Student: What is the target, and where does the antibody sit on it?

Tutor: It is a pentapeptide repeat protein from Pseudomonadota, and the site spans several strands and their adjoining loops. All structures and binding effects here are computed predictions, with nothing measured in the laboratory.

Student: The target sequence is: MQVQIDSQTFDRTLPSTTGWEENSFWYCTFTGLNEEGGSIDSAFLSCKFAHCEWYWGLFNMAVFVGVKFTDCTFRGTSFAGCKFVECEFVRCHFTTDNLGGSCSFNDTRWYSCSQSGTRGIEHVFKDAF

The starting antibody Fv is: VH: QVQLVQSGAEVKKPGASVKVSCKGSGYTFEDFVIHWVRQAPGQRLEWIGEIVPEIDKPYYNQKFKGRVTLTVDISASTAYMELSSLRSEDTAVYYCARYAYDSVKNEFSSVWGQGTLVTVSS VL: DVVMTQSPLSLPVTPGEPASISCRSSQSVLNKNGKTHLNWYLQKPGQSPQLLIYGVSNRASGVPDRFSGSGSGTDFTLKISRVEAEDVGVYYCMQAMPETLTFGQGTKVEIK

Structure prediction before any mutation:
């Protein structure tokens, strides 16, 4: 059952009662998350992510609208069927896992996004920026 | 040709520190993680840690946390491993290694430095 | 902590005969991304380790087809269909999980 989560701040962990599946997060802030694996298929509207890391994550049909990512790192993480609308990436890194496996982007769309100081998505964003 | 060339052998006394360098060539240094692994005489390979040069962020084997420091100098295409408070059991050959996966060719590769012998003796 | 245990630790062989090396982990090494990052390396005398097999069963570039890997969960095997003199050395399995790599003890393959 989808749940709308509004104006919450999540520091370093999500509570066990909150998951990444089929929820919508509105005006939420996520700080210092360190996630390994798992599937993320929620919607994020006007959210902020700061100092978060995903290792071998799968963003599966996830939607990001008006989201700001600051100092976030994605290692060997896949984005499949995602949409990023009016998102901003500041000092983020999309890089390899510990065996040199890169992030991947399949069927992922980018609309009016911006970046500064971000590495590893230049080739994906070239025409979208 | 992808190459990793390490600094020369070191002899140290207990309680000292050692800093081993690993210079990469033939590839874009900042794009690939560097691992450090050691092998004491007659013992297994032991992972020390890794560093992601692009973000200058190390990740350590818990066994060495507090004694090891991994750093990089991107402009010199060189990674460094410093091990402090040396003990005789730290006598080993220390290797750096770069792993890469080419998703277009579906090929994994592993390039290792030649190894650096560090001897700790009183 | 994941412990990787190899068997046997010493494997004397006659050239032309098959060899089999077992690697067992103390817990499942199936990662949350659905993949098992289990590699095999050969360290010839006086040399750095060289990659033979990655991801359980994939041969690295330039590795002869007499080398094969298999397994799942906690039990993994490296097979050499016909051992050649150049195959002597110490064979290591290695698992990779986020922020950690763990090697087995090694299996010394030598000509008897």
């Amino acid at each position: 059952m989808q749940v709308q989560i509004d104006s919450q701040t999540f520091d370093r962990t999500l509570p066990s009662t909150t998951g990444w599946e089929e929820n919508s997060f509105w005006y939420c802030t996520f700080t210092g998350l360190n996630e390994e694996g798992g599937s993320i298929d929620s919607a994020f509207l006007s959210c902020k992510f700061a100092h978060c890391e995903w290792y071998w994550g799968l963003f599966n049909m996830a939607v990001f609208v008006g989201v700001k990512f600051t100092d976030c790192t994605f290692r060997g993480t896949s984005f499949a069927g995602c949409k990023f609308v009016e998102c901003e990436f500041v000092r983020c890194h999309f890089t390899t896992d510990n065996l040199g496996g890169s992030c991947s982007f399949n069927d992922t769309r980018w609309y009016s996004c911006s970046q500064s100081g971000t590495r590893g998505i230049e080739h994906v964003f070239k025409d979208a920026f | 040709q992808v190459q990793l060339v390490q600094s020369g052998a070191e002899v140290k006394k207990p309680g000292a520190s050692v800093k081993v360098s690993c210079k990469g060539s033939g590839y874009t240094f900042e794009d690939f993680v560097i691992h450090w692994v050691r092998q004491a005489p007659g013992q297994r390979l032991e992972w020390i840690g890794e560093i992601v040069p692009e973000i200058d962020k190390p990740y350590y084997n818990q066994k060495f946390k507090g004694r090891v420091t991994l750093t990089v100098d991107i402009s010199a295409s060189t990674a460094y491993m410093e091990l402090s408070s040396l003990r005789s059991e730290d006598t080993a050959v220390y290797y750096c290694a770069r792993y890469a996966y080419d998703s277009v060719k579906n090929e994994f590769s592993s390039v290792w430095g030649q190894g650096t012998l560090v001897t700790v003796s009183s | 902590d994941v412990v990787m245990t190899q068997s046997p630790l010493s494997l004397p062989v006659t050239p032309g005969e098959p060899a089999s090396i077992s690697c067992r982990s103390s817990q499942s090494v199936l990662n949350k991304n659905g993949k098992t990052h289990l590699n095999w390396y050969l360290q010839k005398p006086g040399q750095s380790p060289q990659l033979l097999i990655y991801g359980v069963s994939n041969r690295a570039s330039g590795v002869p087809d007499r080398f094969s890997g298999s397994g799942s969960g906690t039990d993994f095997t490296l097979k050499i269909s016909r051992v050649e003199a150049e195959d002597v050395g110490v064979y290591y399995c290695m698992q990779a999980m986020p922020e950690t790599l763990t090697f087995g003890q090694g299996t010394k393959v030598e000509i008897k």

How do we refer to their residues?

Tutor: HC and LC mark the binder's heavy and light chains, each numbered sequentially rather than by an antibody scheme. Every variant is built on, and compared with, the best design so far, called the reference.

Student: What happens with leucine in place of HC Tyr101, in CDR-H3?

Tutor: The predicted effect is neutral, so tyrosine stays. Its backbone hydrogen-bonds to the backbone of target Gly100. Leucine keeps that bond, adds another to target Leu99 and rests against target Gly101. Main-chain bonds need no particular side chain, which may explain the tolerance.

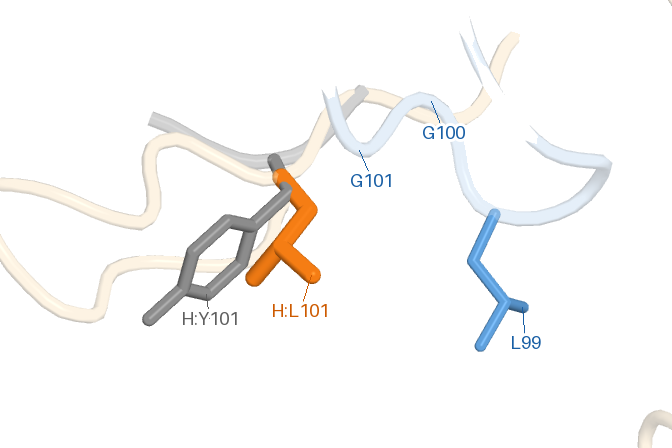
Leucine (orange) in place of HC Tyr101 (gray), with target Leu99, Gly100 and Gly101 in blue. The close-ups each come from a single predicted structure, whose polar contacts are dashed; the discussion ignores those that don't recur across predictions.

Student: And phenylalanine in place of HC Tyr59, in CDR-H2?

Tutor: The prediction hardly moves, and the reference stands. Tyrosine touches target Glu53 and hydrogen-bonds to it. Phenylalanine, lacking the hydroxyl, loses both contacts and only grazes target Arg75, so that bond seems to contribute little.

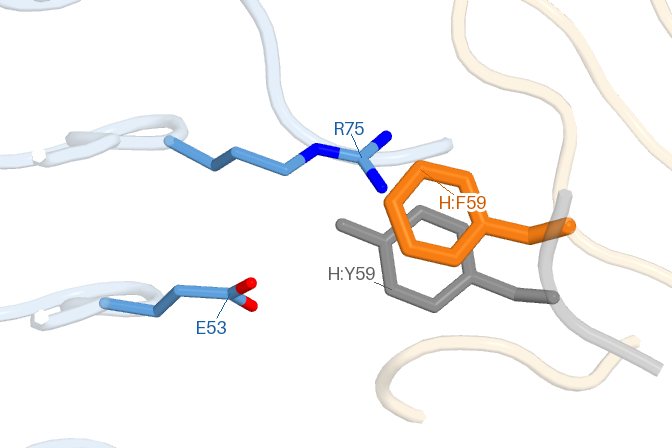
Phenylalanine in place of HC Tyr59, with target Glu53 and Arg75.

Student: What about proline in place of HC Val33, in CDR-H1?

Tutor: The predicted effect is positive, and this variant becomes the reference. Valine lies against target Asn98, while proline meets both Asn98 and Gly100. Its compact ring may fit this target loop better, and may also steady CDR-H1 by restricting the backbone.

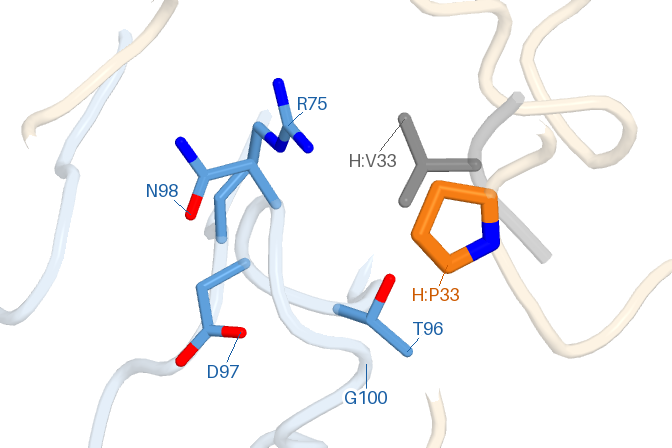
Proline in place of HC Val33, with target Arg75, Thr96, Asp97, Asn98 and Gly100.

Student: How does histidine in place of HC Tyr101 fare?

Tutor: It comes out about even and is not kept. Histidine retains tyrosine's backbone bond to target Gly100 and adds one to target Leu99, as leucine does. Such different residues faring alike suggests that the main chain does the work here.

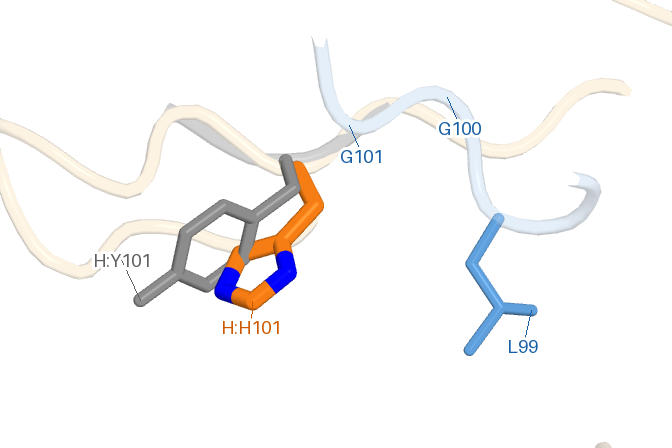
Histidine in place of HC Tyr101, with target Leu99, Gly100 and Gly101.

Student: What does methionine do in place of LC His37, in CDR-L1?

Tutor: Its predicted effect is negative, so histidine remains. Histidine touches both Trp56 and Leu99 of the target, whereas methionine reaches only Trp56. Nearby, a backbone hydrogen bond to target Asn98 shifts from LC Met97 to LC Ala96. The cost may come from losing the Leu99 contact, histidine's polar ring, or both.

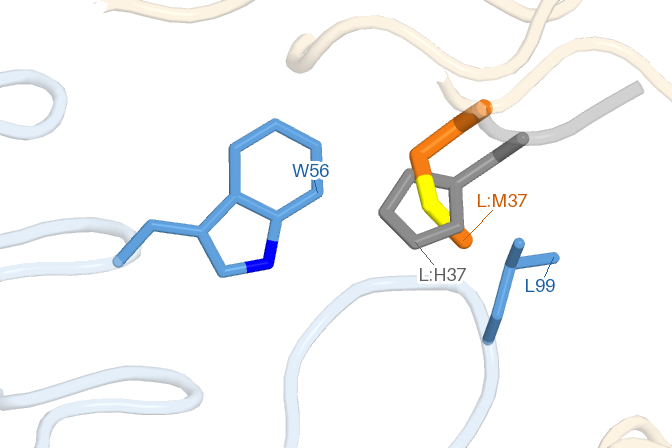
Methionine in place of LC His37, with target Trp56 and Leu99.

Student: And leucine in place of LC Ala96, in CDR-L3?

Tutor: No real change is predicted, and alanine stays. Alanine contacts target Leu99, and the larger leucine also reaches target Asn98, while CDR-H3 gains backbone bonds to Leu99. There appears to be room for the bulk, but the contacts don't explain why it brings no benefit.

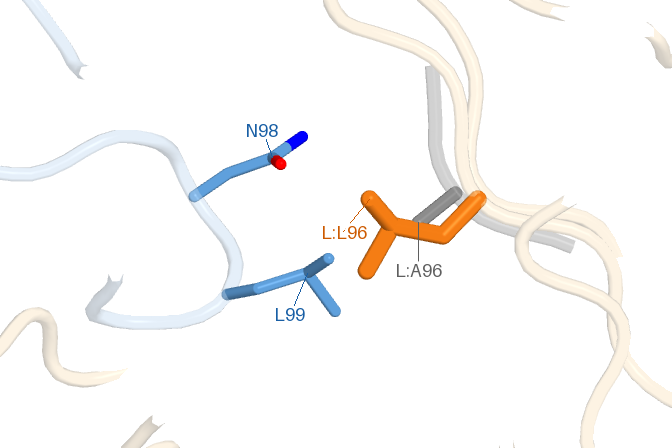
Leucine in place of LC Ala96, with target Asn98 and Leu99.

Student: What about tryptophan in place of HC Glu54, in CDR-H2?

Tutor: That swap is neutral in the prediction and is left behind. In the reference, glutamate hydrogen-bonds to target Thr95 and leans on target Arg119. Tryptophan still meets Arg119, but trades the Thr95 bond for packing and a hydrogen bond with target His93. The gain and loss may cancel.

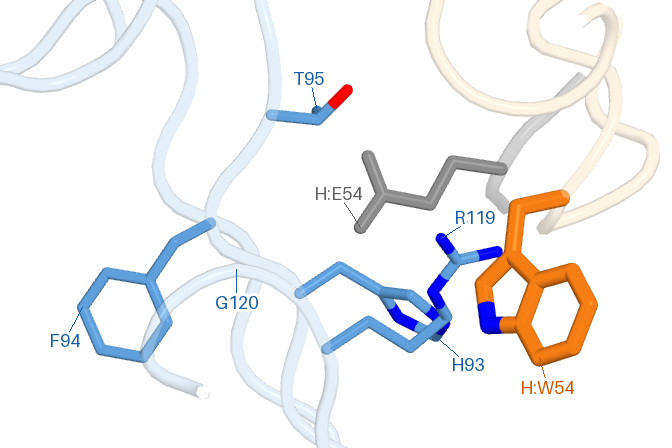
Tryptophan in place of HC Glu54, with target His93, Phe94, Thr95 and Arg119.

Student: And tryptophan in place of HC Tyr59?

Tutor: Predicted binding is about the same, so tyrosine is retained. In the current reference it lies against target Arg75, and tryptophan does likewise. The larger ring finds no new partner, and all the aromatics tried here seem to serve similarly.

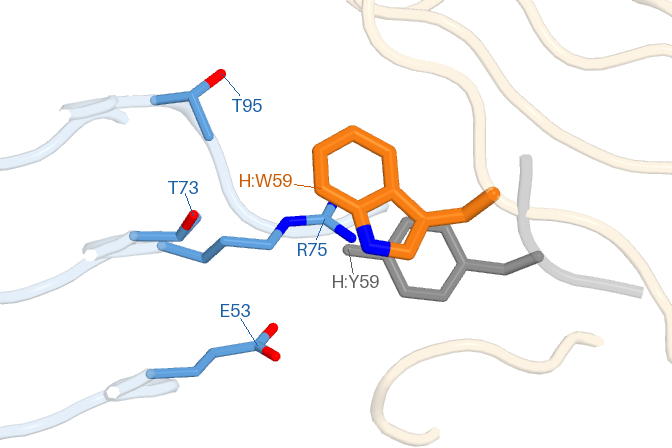
Tryptophan in place of HC Tyr59, with target Glu53, Thr73, Arg75 and Thr95.

Student: What comes of tyrosine in place of LC Pro98, in CDR-L3?

Tutor: Here the predicted effect is negative, and proline stays. Proline nestles against target Glu36, Tyr55 and Trp56. Tyrosine keeps the first two and hydrogen-bonds to target Asn34, but loses Trp56. LC Asn33 also stops packing against Trp56 and bonds to its backbone instead. The new bonds probably fail to repay the lost fit around that tryptophan, and proline's rigidity may matter too.

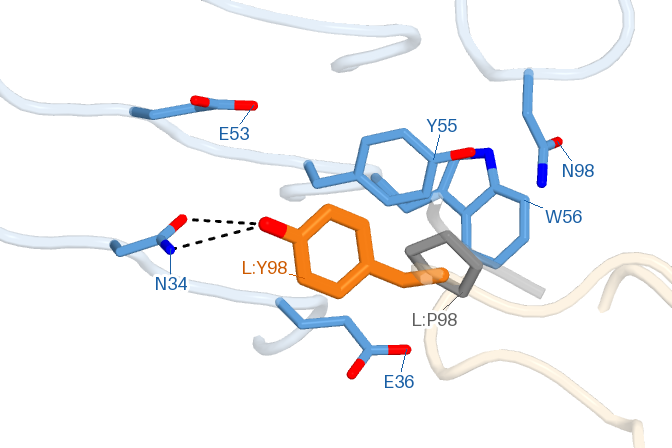
Tyrosine in place of LC Pro98, with target Asn34, Glu36, Tyr55 and Trp56.

Student: How about leucine in place of HC His35, in CDR-H1?

Tutor: The predicted effect is strongly negative, so histidine is kept. It sits against target Asn98 and hydrogen-bonds to that residue's backbone. Leucine's side chain cannot make this bond, which is a plausible cause. The variant's complex cannot be modelled reliably, though, so its contacts are unknown.

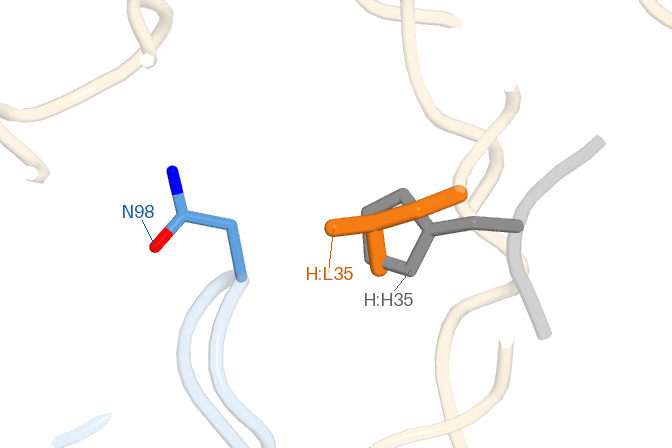
Leucine in place of HC His35, with target Asn98.

Student: And isoleucine in place of LC His37?

Tutor: This swap has a negative predicted effect and is dropped. Like histidine, isoleucine touches target Trp56 and Leu99, although LC Asn33 exchanges its packing against Trp56 for bonds to the target backbone. A lost Leu99 contact therefore cannot explain both this result and methionine's. Both replacements are nonpolar, so the position may prefer a polar side chain.

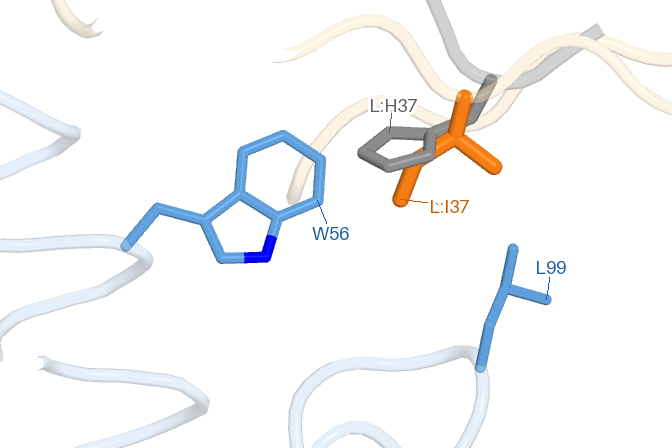
Isoleucine in place of LC His37, with target Trp56 and Leu99.

Student: What happens with leucine in place of HC Ile55, in CDR-H2?

Tutor: A positive effect is predicted, and leucine joins HC Pro33 in the reference. Isoleucine contacts target His93, while leucine spans both His93 and Thr73 on the target's strands. HC Glu54 also gains a hydrogen bond to His93. Leucine is the same size as isoleucine but branches farther from the backbone, so shape probably makes the difference.

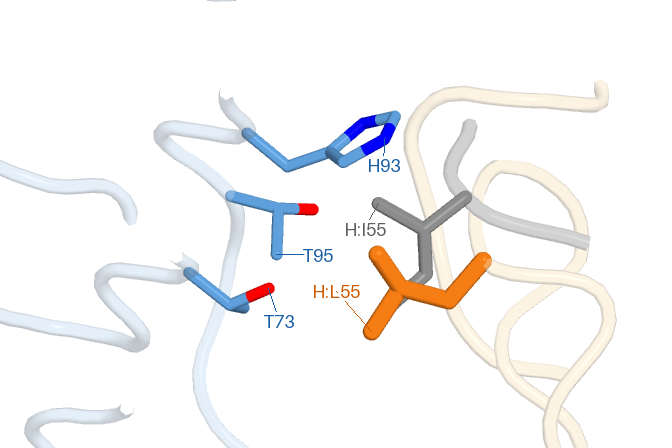
Leucine in place of HC Ile55, with target Thr73, His93 and Thr95.

Student: What about glutamate in place of HC Val52, in the same loop?

Tutor: The prediction is essentially level, so valine remains. Valine only brushes target Arg75 and Thr95. Glutamate lies along Arg75, forms a salt bridge with it and hydrogen-bonds to target Thr96. Stripping water from a charged group is costly, which may offset these gains.

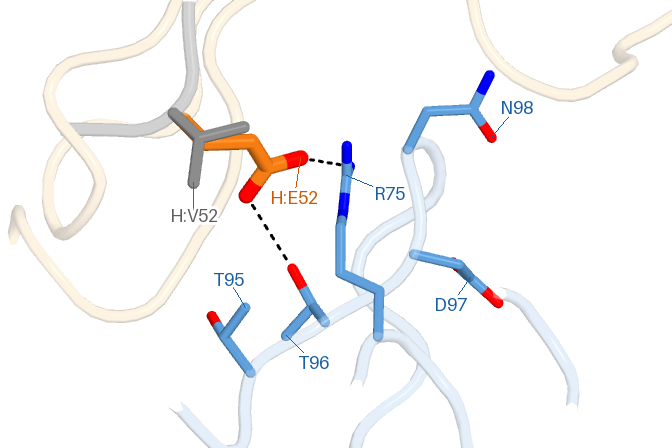
Glutamate in place of HC Val52, with target Arg75, Thr95 and Thr96.

Student: And methionine in place of HC Glu54?

Tutor: Its predicted effect is positive, making this variant the reference. Glutamate hydrogen-bonds to target His93 and Thr95 and touches Arg119. Methionine gives up those bonds but fits against all three, plus target Phe94. Elsewhere, HC Phe32 gains contact with target Thr96 and Gly100, while HC Lys57 loses its salt bridge to target Glu53. Since tryptophan brings no gain here, albeit in an earlier reference, a flexible nonpolar chain may follow this surface better than a rigid ring.

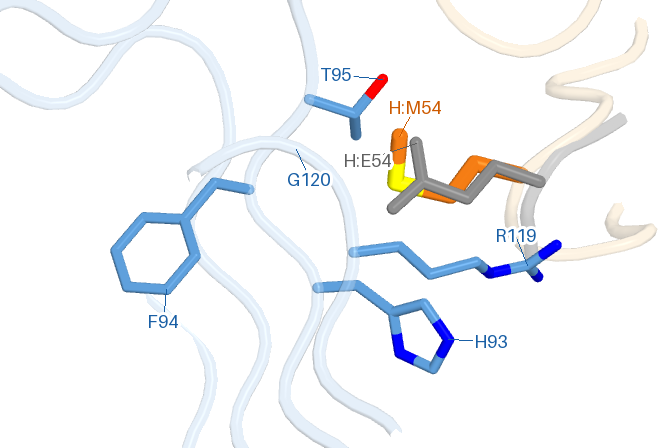
Methionine in place of HC Glu54, with target His93, Phe94, Thr95 and Arg119.

Student: How does arginine in place of LC His37 fare?

Tutor: It is predicted to do about as well as histidine, which stays. Arginine preserves the contacts with target Trp56 and Leu99, adding a salt bridge to target Asp97 and a hydrogen bond to target Asn98. That fits a preference for polarity here, although the extra bonds yield no net gain.

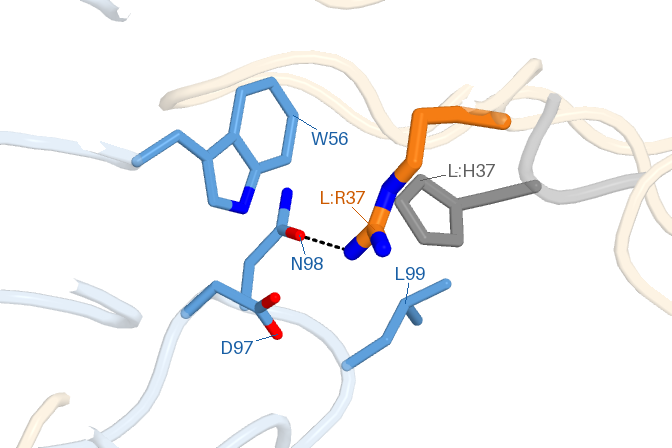
Arginine in place of LC His37, with target Trp56, Asp97, Asn98 and Leu99.

Student: What about serine in place of HC Ala100, in CDR-H3?

Tutor: The predicted effect is neutral, and alanine is kept. Both residues only skim target Leu99 and Gly100, and serine's hydroxyl finds no partner on the target.

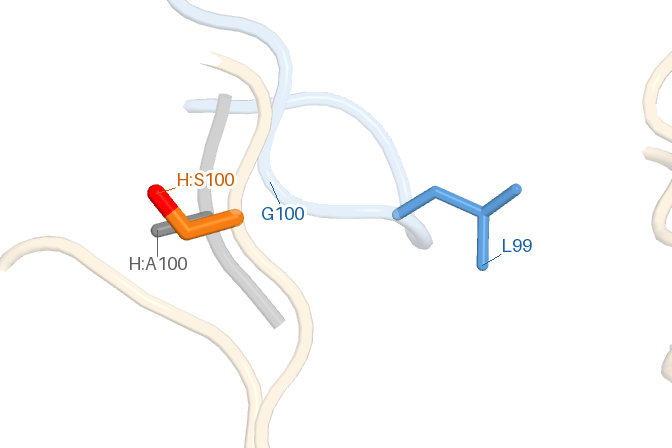
Serine in place of HC Ala100, with target Leu99 and Gly100.

Student: Which design is best overall?

Tutor: The one carrying HC Pro33, Met54 and Leu55, with the light chain unchanged. Its predicted binding is far better than the starting design's, and its interface is modelled with confidence. Its sequence is: VH: QVQLVQSGAEVKKPGASVKVSCKGSGYTFEDFPIHWVRQAPGQRLEWIGEIVPMLDKPYYNQKFKGRVTLTVDISASTAYMELSSLRSEDTAVYYCARYAYDSVKNEFSSVWGQGTLVTVSS VL: DVVMTQSPLSLPVTPGEPASISCRSSQSVLNKNGKTHLNWYLQKPGQSPQLLIYGVSNRASGVPDRFSGSGSGTDFTLKISRVEAEDVGVYYCMQAMPETLTFGQGTKVEIK

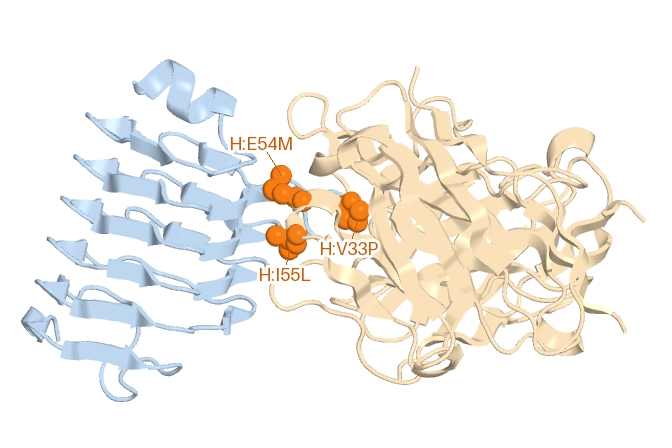
The whole final complex, with the target in pale blue, the binder in pale orange and the side chains that differ from the start as orange spheres.

Student: So what does this target want from a binder?

Tutor: The predictions favor a close hold on the target loop from Asn98 to Gly100. HC His35 bonds to its backbone, HC Tyr99 and Phe108 set aromatic rings against Leu99, and HC position 101 supplies a main-chain bond with every side chain tried. Proline is favored at HC 33, perhaps for loop shape, since its direct contacts are not evident in the final model.

On the strands around target His93, the predictions favor nonpolar side chains of suitable shape: methionine at HC 54 and leucine at HC 55. Nearby, HC Glu50 pairs with target Arg75. Around target Trp56, they favor proline at LC 98 and a polar residue at LC 37 that also reaches target Leu99, either histidine or arginine.

They argue against leucine at HC 35 above all, and also against nonpolar replacements at LC 37 and tyrosine at LC 98. Extra hydrogen bonds or salt bridges do not reliably improve predicted binding here; the gains come with closer nonpolar fit while the polar anchors stay in place.